# Substitutions in a minibinder against a Nonomuraea PLAT/LH2 domain

A tryptophan on a β-strand, near a loop rich in aspartates, marked the binding site on this PLAT/LH2 domain-containing protein from Nonomuraea. All structures and binding effects were computed rather than measured, and may be mistaken.

Target sequence: MSSPNSTAITSIVARIATAPDDDDYATAKGSNMVFLGAAGREFRANRDDISTFEPESDNEYIFGEGANVTYPDQNDPRSTNLTLEHLNRNDVYIRYQTGNDSNESWRVERIDVTVTAANGSRVSYGVLAGRYKQWLGNEVGLKLSLNRR

Starting 63-residue binder: MREFYIEVGENALKVVREGKYGPDFYLVDPENVEGESVQVFLRKRFSEEQRAEIRRQAKARLA

Backbone model:
Amino acid sequence: MSSPNSTAITSIVARIATAPDDDDYATAKGSNMVFLGAAGREFRANRDDISTFEPESDNEYIFGEGANVTYPDQNDPRSTNLTLEHLNRNDVYIRYQTGNDSNESWRVERIDVTVTAANGSRVSYGVLAGRYKQWLGNEVGLKLSLNRR
Amino acid sequence: MREFYIEVGENALKVVREGKYGPDFYLVDPENVEGESVQVFLRKRFSEEQRAEIRRQAKARLA
Repeated sequence: MSSPNSTAITSIVARIATAPDDDDYATAKGSNMVFLGAAGREFRANRDDISTFEPESDNEYIFGEGANVTYPDQNDPRSTNLTLEHLNRNDVYIRYQTGNDSNESWRVERIDVTVTAANGSRVSYGVLAGRYKQWLGNEVGLKLSLNRR
Repeated sequence: MREFYIEVGENALKVVREGKYGPDFYLVDPENVEGESVQVFLRKRFSEEQRAEIRRQAKARLA
């Protein structure tokens, strides 16, 4: 249990939006996976009650305190004592992994991430806030780095 | 053609083109652009003229 003055991370919230379908090219679905990289670790952004890849979806994934993700204990920043210092020293990114069909791709609309520490500090990251929709796939890159705000 | 342009980034070509419901952004690795699967992907999304420009920029980036 981290003290209230600690920079220990208590929660990470990722908001992931998938773009509408392009008429000629479907976005990813099914067994595809999304991972959030933060503080030197990866967390699987998945929920049993929704699909991340539904066109026009905009979903929130909570890790740590208040978790709503699949396998919350396996995706908990508190279990490995991650801190804001670890966060600041490592890239923050989304990593897409294709499922059984390596030719699938994902049309991303927007990613927002907020990290909260035990001392109440909050750090935010984002990418694609209304400029472009980015395709991720084995042919055009699987990783999308976020920018600190 | 409403929008198509290429920006040479640190690690990739940043290719932008008009897509349905807004412009799409693609990262193309200059070292991989001639790969078979990459070319199949690009043929589905870009005209012959656009693909030639992508390849030209990739070659220039590697020079």

In the starting model, the binder's third strand paired with target K133 and W135. The preceding binder loop met target P20, D22 and D23, while the first helix lay against target Y25, E139 and V140.

## Trial 1: S37Y

Binder S37, in the first helix, only grazed target E139. By the model's reckoning, S37Y was a weaker binder than the starting design. It could not be placed reliably, perhaps because the ring crowded the interface edge.

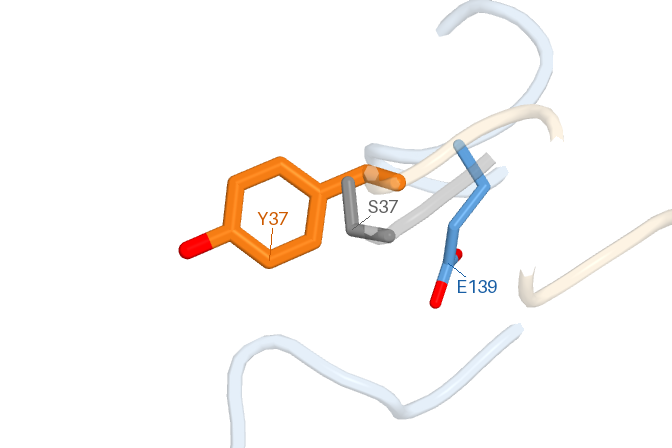
S37Y near target E139, with the old side chain gray, the new one orange and target residues blue. Throughout, dashed lines are the polar contacts of just the one model drawn; the text follows the consensus of the predictions, so the two can differ.

## Trial 2: F25A, S37K, F41Q

Binder F25 paired with the target strand and packed against target Y132 and Q134. In the helix, S37 skirted target E139, and F41 covered E139 and V140. Given these substitutions, the model expected diminished binding. The pose became uncertain; losing both aromatic rings may have mattered, but the effects were inseparable.

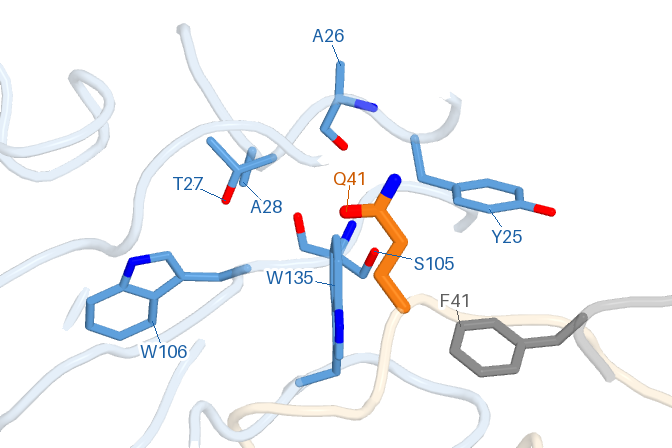
F41Q laid onto the earlier pose, with target Y25, S105, W106 and W135.

## Trial 3: F41L

Here binder F41, resting on target E139 and V140, was replaced alone. With F41L in the sequence, predicted affinity was lower. No dependable pose emerged, suggesting that a smaller hydrophobic group could not replace the flat ring.

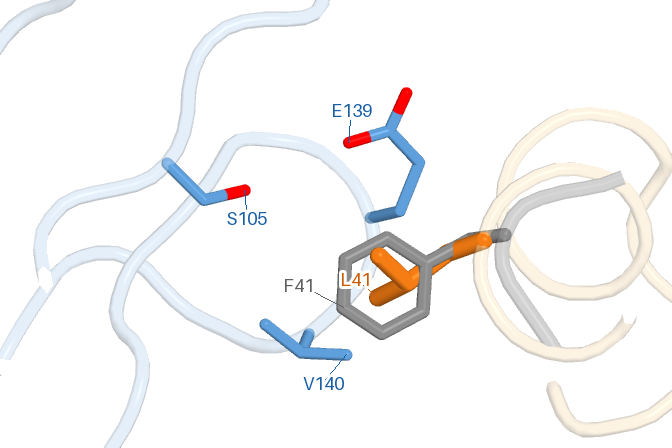
F41L with target S105, E139 and V140.

## Trial 4: R45Q

Binder R45, further along the helix, lay against target Y25. The model judged R45Q a weaker binder than the starting design. Its placement was doubtful, possibly because glutamine lacks arginine's reach and the positive charge that suits an aromatic face.

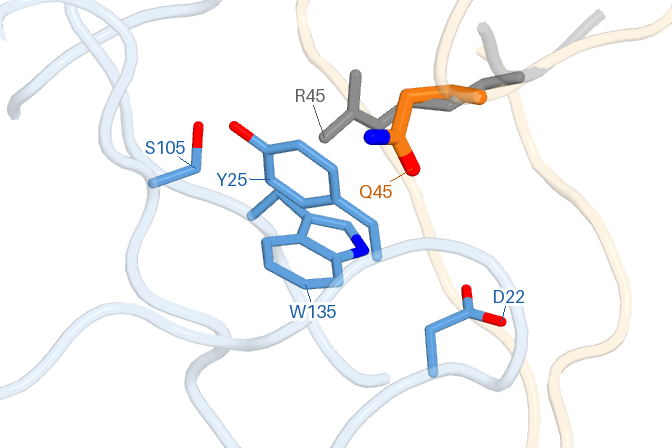
R45Q with target D22, Y25, S105 and W135.

## Trial 5: F41Y

This substitution added a hydroxyl to the binder ring covering target E139 and V140. Given F41Y, binding was expected to diminish. The complex was poorly defined, so aromatic character alone seemed insufficient; the hydroxyl may have been awkward to accommodate.

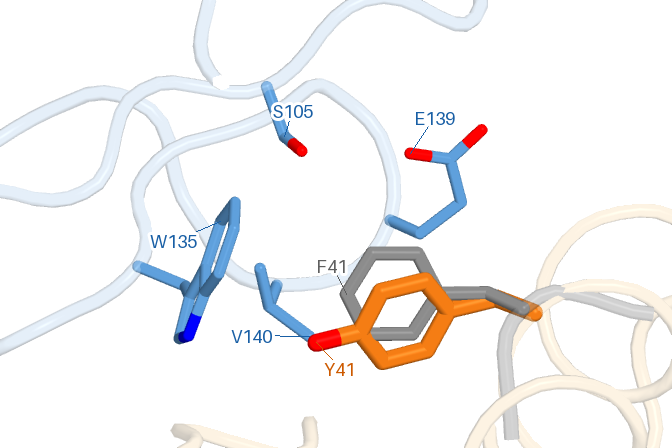
F41Y laid onto the earlier pose, with target S105, W135, E139 and V140.

## Trial 6: R45H

Histidine replaced the binder arginine that leaned on target Y25. Once R45H was present, computed affinity fell. No reliable pose remained. Like glutamine, histidine is shorter and largely uncharged, consistent with a need for length or charge.

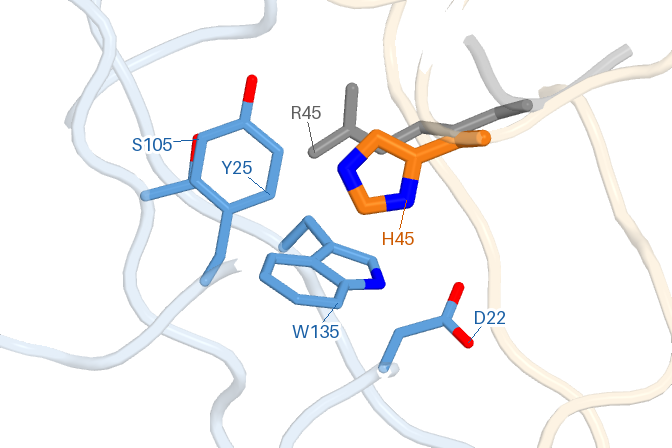
R45H with target D22, Y25, S105 and W135.

## Trial 7: D24F, F25L, F41M

Binder D24 formed a salt bridge with target R107 and a hydrogen bond with W135, but sat near the like charge of target D22. Binder F25 contacted target Y132 and Q134, and F41 contacted E139 and V140. By the model's reckoning, this variant bound more weakly than the starting design. Its pose was unresolved, and no single substitution could be blamed.

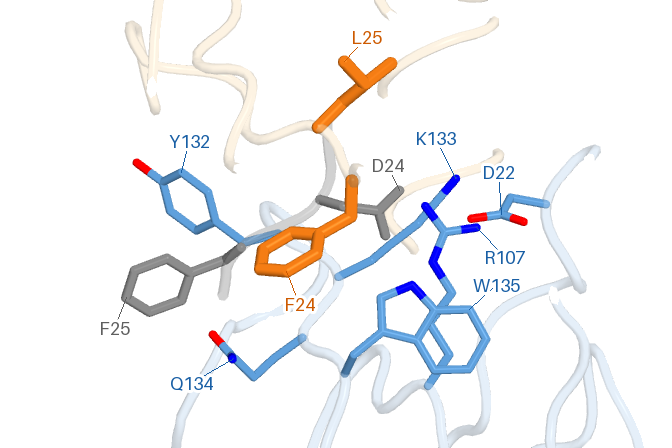
D24F and F25L with target D22, R107, Y132, Q134 and W135.

## Trial 8: Y26I

Binder Y26, on the third strand, hydrogen-bonded to target W135 and packed against W135 and V140. Given Y26I, the model expected essentially unaltered binding. Isoleucine kept the packing without the hydrogen bond. New contacts, from binder D24 to target R107 and K133 and from binder F25 to target L128, may have compensated. The substitution was not carried forward.

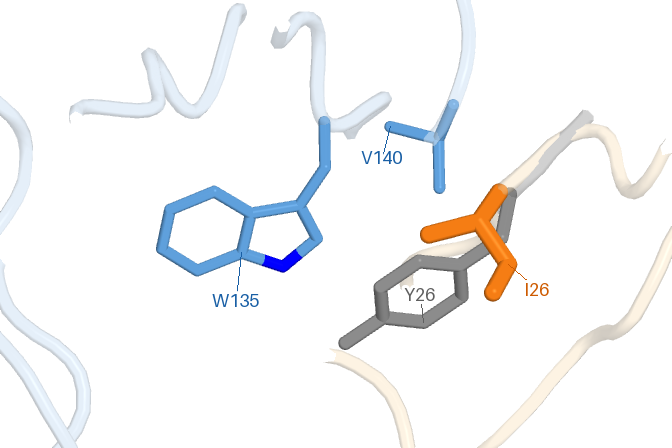
Y26I with target W135 and V140.

## Trial 9: G19E, Y21I, Y26V

In the binder loop, G19 brushed target D22 and R107, while Y21 rested on target P20 and bonded through its backbone to K133. Binder Y26 contacted target W135 and V140. With all three replaced, predicted affinity was lower. No trustworthy pose resulted. Glutamate near an acidic loop was one possible cause, lost aromatic packing another.

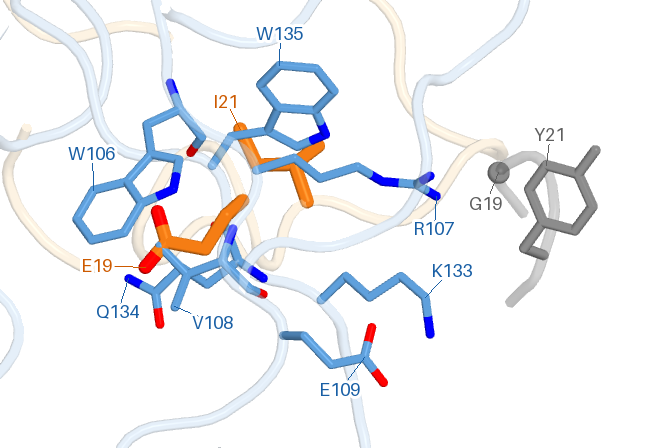
Y21I and G19E laid onto the earlier pose, with target R107, E109, K133 and W135.

## Trial 10: F41N

A small amide replaced the binder ring over target E139 and V140. The model rated F41N a weaker binder than the starting design and could not position it securely. Together with leucine and tyrosine, this suggested a preference for phenylalanine's size and nonpolar surface.

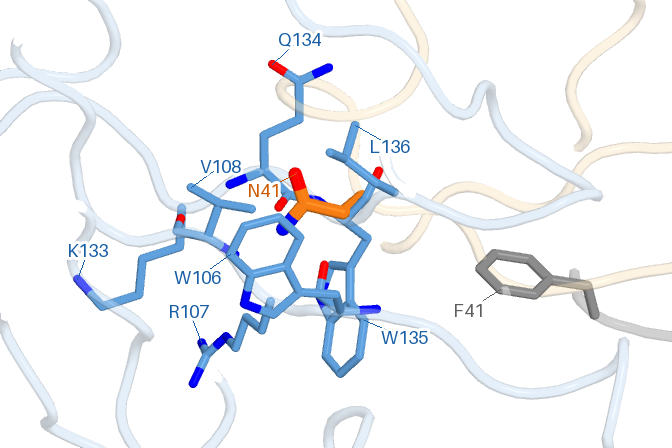
F41N laid onto the earlier pose, with target W106, R107, Q134 and W135.

## Trial 11: K20R, D24S, F25M

Binder K20 packed against target D22 and D23, formed a salt bridge with D23 and bonded through its backbone to R107. Binder D24 engaged target R107 and W135, and F25 lay on target Y132 and Q134. Given these substitutions, the model expected improved binding, and all three were carried forward.

Binder S24 hydrogen-bonded to target R107 and W135, and M25 preserved the packing and strand pairing. Binder R20 made only a backbone hydrogen bond to target D22, while Y21 lost its bond to K133. Relieving repulsion with target D22 plausibly helped, although the individual contributions were not separated.

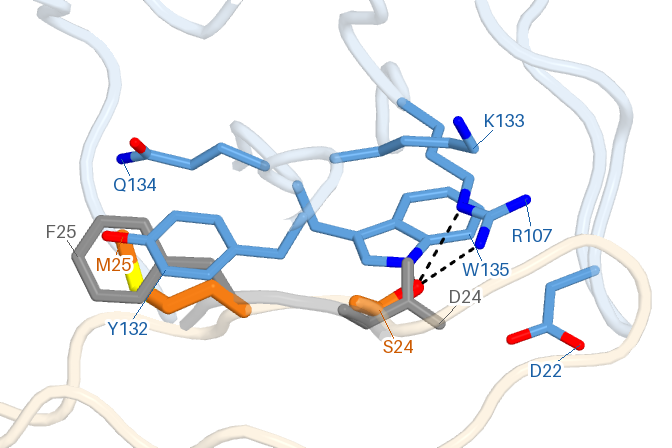
F25M and D24S with target D22, R107, Y132, Q134 and W135.

## Trial 12: S24N

Binder S24 hydrogen-bonded to target R107 and W135. Once S24N was introduced, predicted affinity was much lower. The pose became unreliable. Asparagine is also neutral and polar, so serine's small size probably mattered.

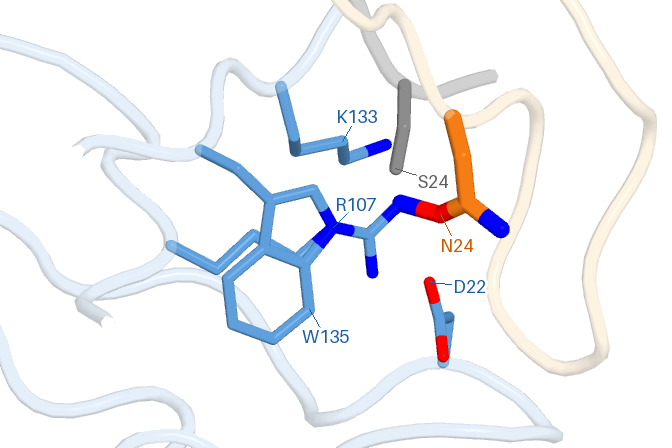
S24N with target D22, R107, K133 and W135.

## Trial 13: R17F

Binder R17, on the second strand, formed a salt bridge with target D22. By the model's reckoning, R17F bound far more weakly than the best design so far. No convincing pose was found, probably because phenylalanine offered the acidic loop no countercharge.

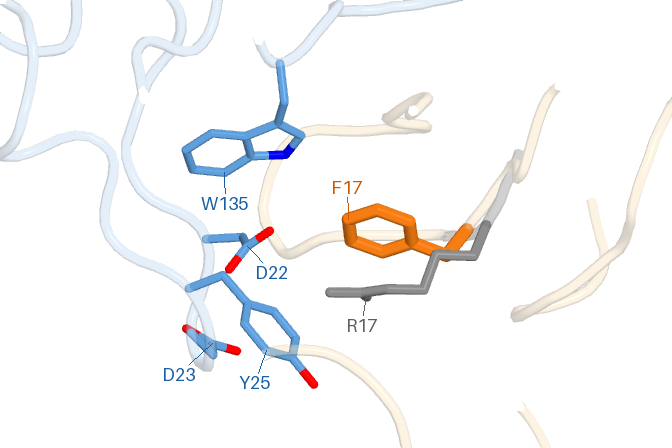
R17F with target D22, D23, Y25 and W135.

## Trial 14: V16F

Binder V16, also on the second strand, packed against target Y132. Given V16F, binding was expected to improve, and the substitution was kept. Phenylalanine still met Y132, presumably with a broader surface. Binder P23 lost contact with that tyrosine, while the backbones of binder R20 and Y21 gained hydrogen bonds to target R107 and K133, respectively.

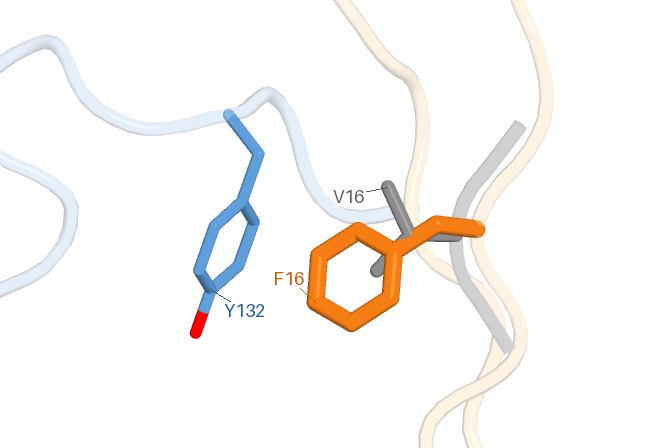
V16F with target Y132.

## Trial 15: E18N

Binder E18, on the second strand, had no persistent target contact. With E18N in place, computed affinity was about the same, and the substitution was not retained. Asparagine likewise stayed clear of the target. Nearby contacts shifted, including a new salt bridge from binder R17 to target D23, without evident net benefit.

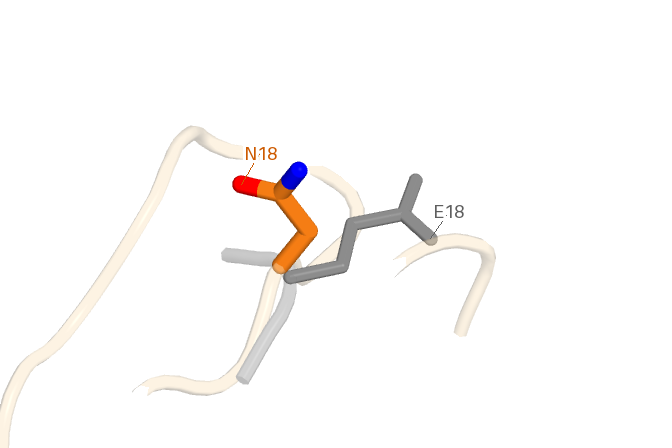
E18N, with no target residue near enough to draw.

## Trial 16: M25F

Binder M25 paired with the target strand and packed against target Y132 and Q134. The model judged M25F a far weaker binder than the best design so far, with no secure pose. Phenylalanine had fitted in the starting model, so methionine's flexibility may have mattered particularly here, with binder F16 also occupying target Y132.

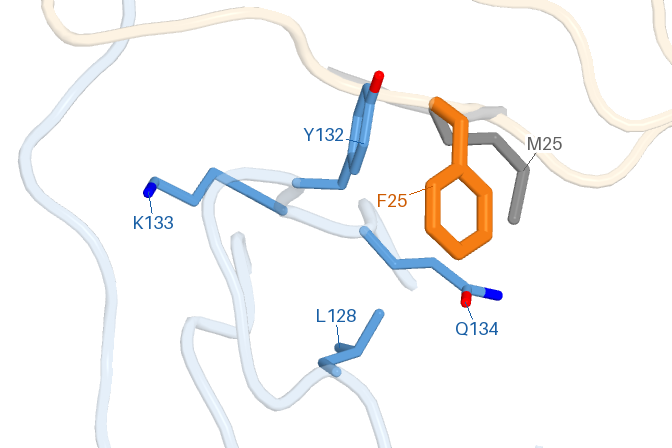
M25F with target L128, Y132, K133 and Q134.

## Trial 17: R20N

Binder R20 hydrogen-bonded to target D22 and R107 through its backbone alone. Given R20N, the model expected improved binding, and the substitution was kept. Asparagine retained those bonds, added one to the backbone of target D21 and packed against D22 and D23. Binder V38 also regained contact with target E139. A short amide apparently fitted this loop better than arginine, despite lacking charge.

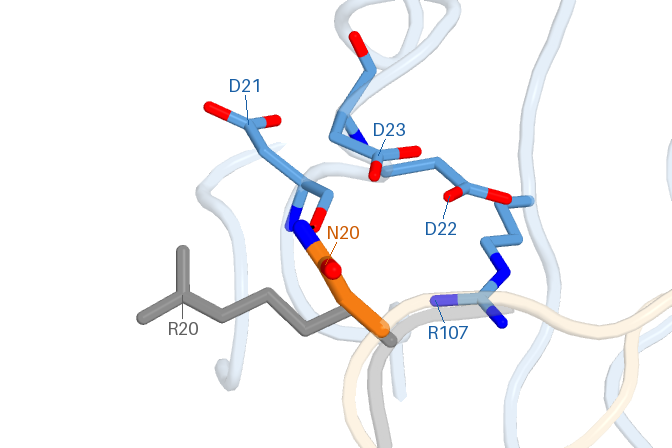
R20N with target D21, D22, D23 and R107.

## Trial 18: G19N

Binder G19 lay in the loop, just within reach of target D22 and R107. Once G19N was present, predicted affinity was much lower, and the pose was uncertain. Glycine's minimal contacts did not explain this; the loop may have needed its flexibility or small size.

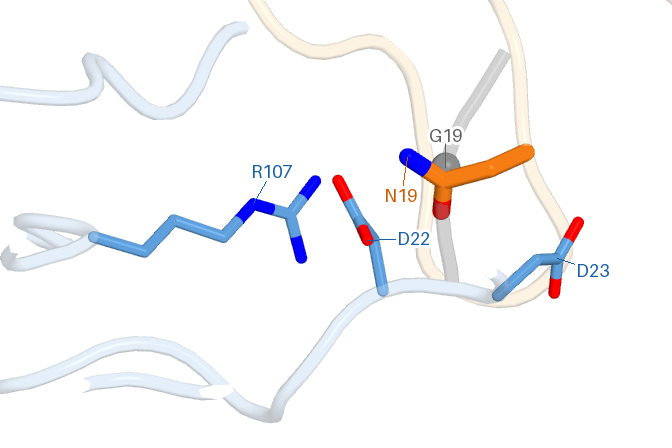
G19N with target D22, D23 and R107.

## Trial 19: Y26I

Binder Y26 still hydrogen-bonded to target W135 and packed against W135 and V140. By the model's reckoning, Y26I now bound far more weakly than the best design so far. Isoleucine again kept the packing and lost the hydrogen bond. That same loss had been tolerated in trial 8, so its cost apparently depended on the surrounding sequence, perhaps because no compensating contacts formed here.

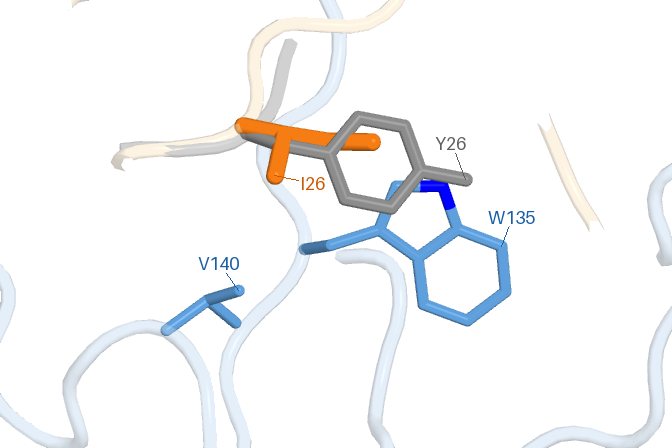
Y26I with target W135 and V140.

## The final design and the target's preferences

The best design overall came from trial 17 and carried V16F, K20N, D24S and F25M. It had a confidently modelled interface and was predicted to bind far better than the starting design.

Final sequence: MREFYIEVGENALKVFREGNYGPSMYLVDPENVEGESVQVFLRKRFSEEQRAEIRRQAKARLA

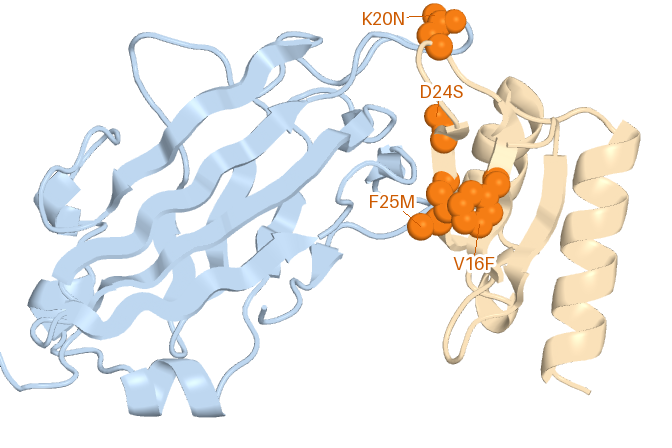
The final complex, with the target pale blue, the binder pale orange and side chains differing from the start as orange spheres.

The predictions favored backbone pairing of binder positions 23 and 25 with target K133 and W135. Along that binder strand, they preferred a small serine at 24 for target D22, R107 and W135, a flexible methionine at 25 for Y132 and Q134, and a tyrosine at 26 for W135 and V140. Binder F16 supplied further packing on target Y132.

Facing the target's acidic loop, the favored binder residues were a positive arginine at 17, glycine at 19 and a short, hydrogen-bonding asparagine at 20. In the helix, they were phenylalanine at 41 for target E139 and V140, and arginine at 45 for target Y25. The predictions argued against bulk at binder positions 19, 24 and 37, against replacing R17, F41 or R45, and against assuming that a substitution tolerated in one design would be tolerated in another.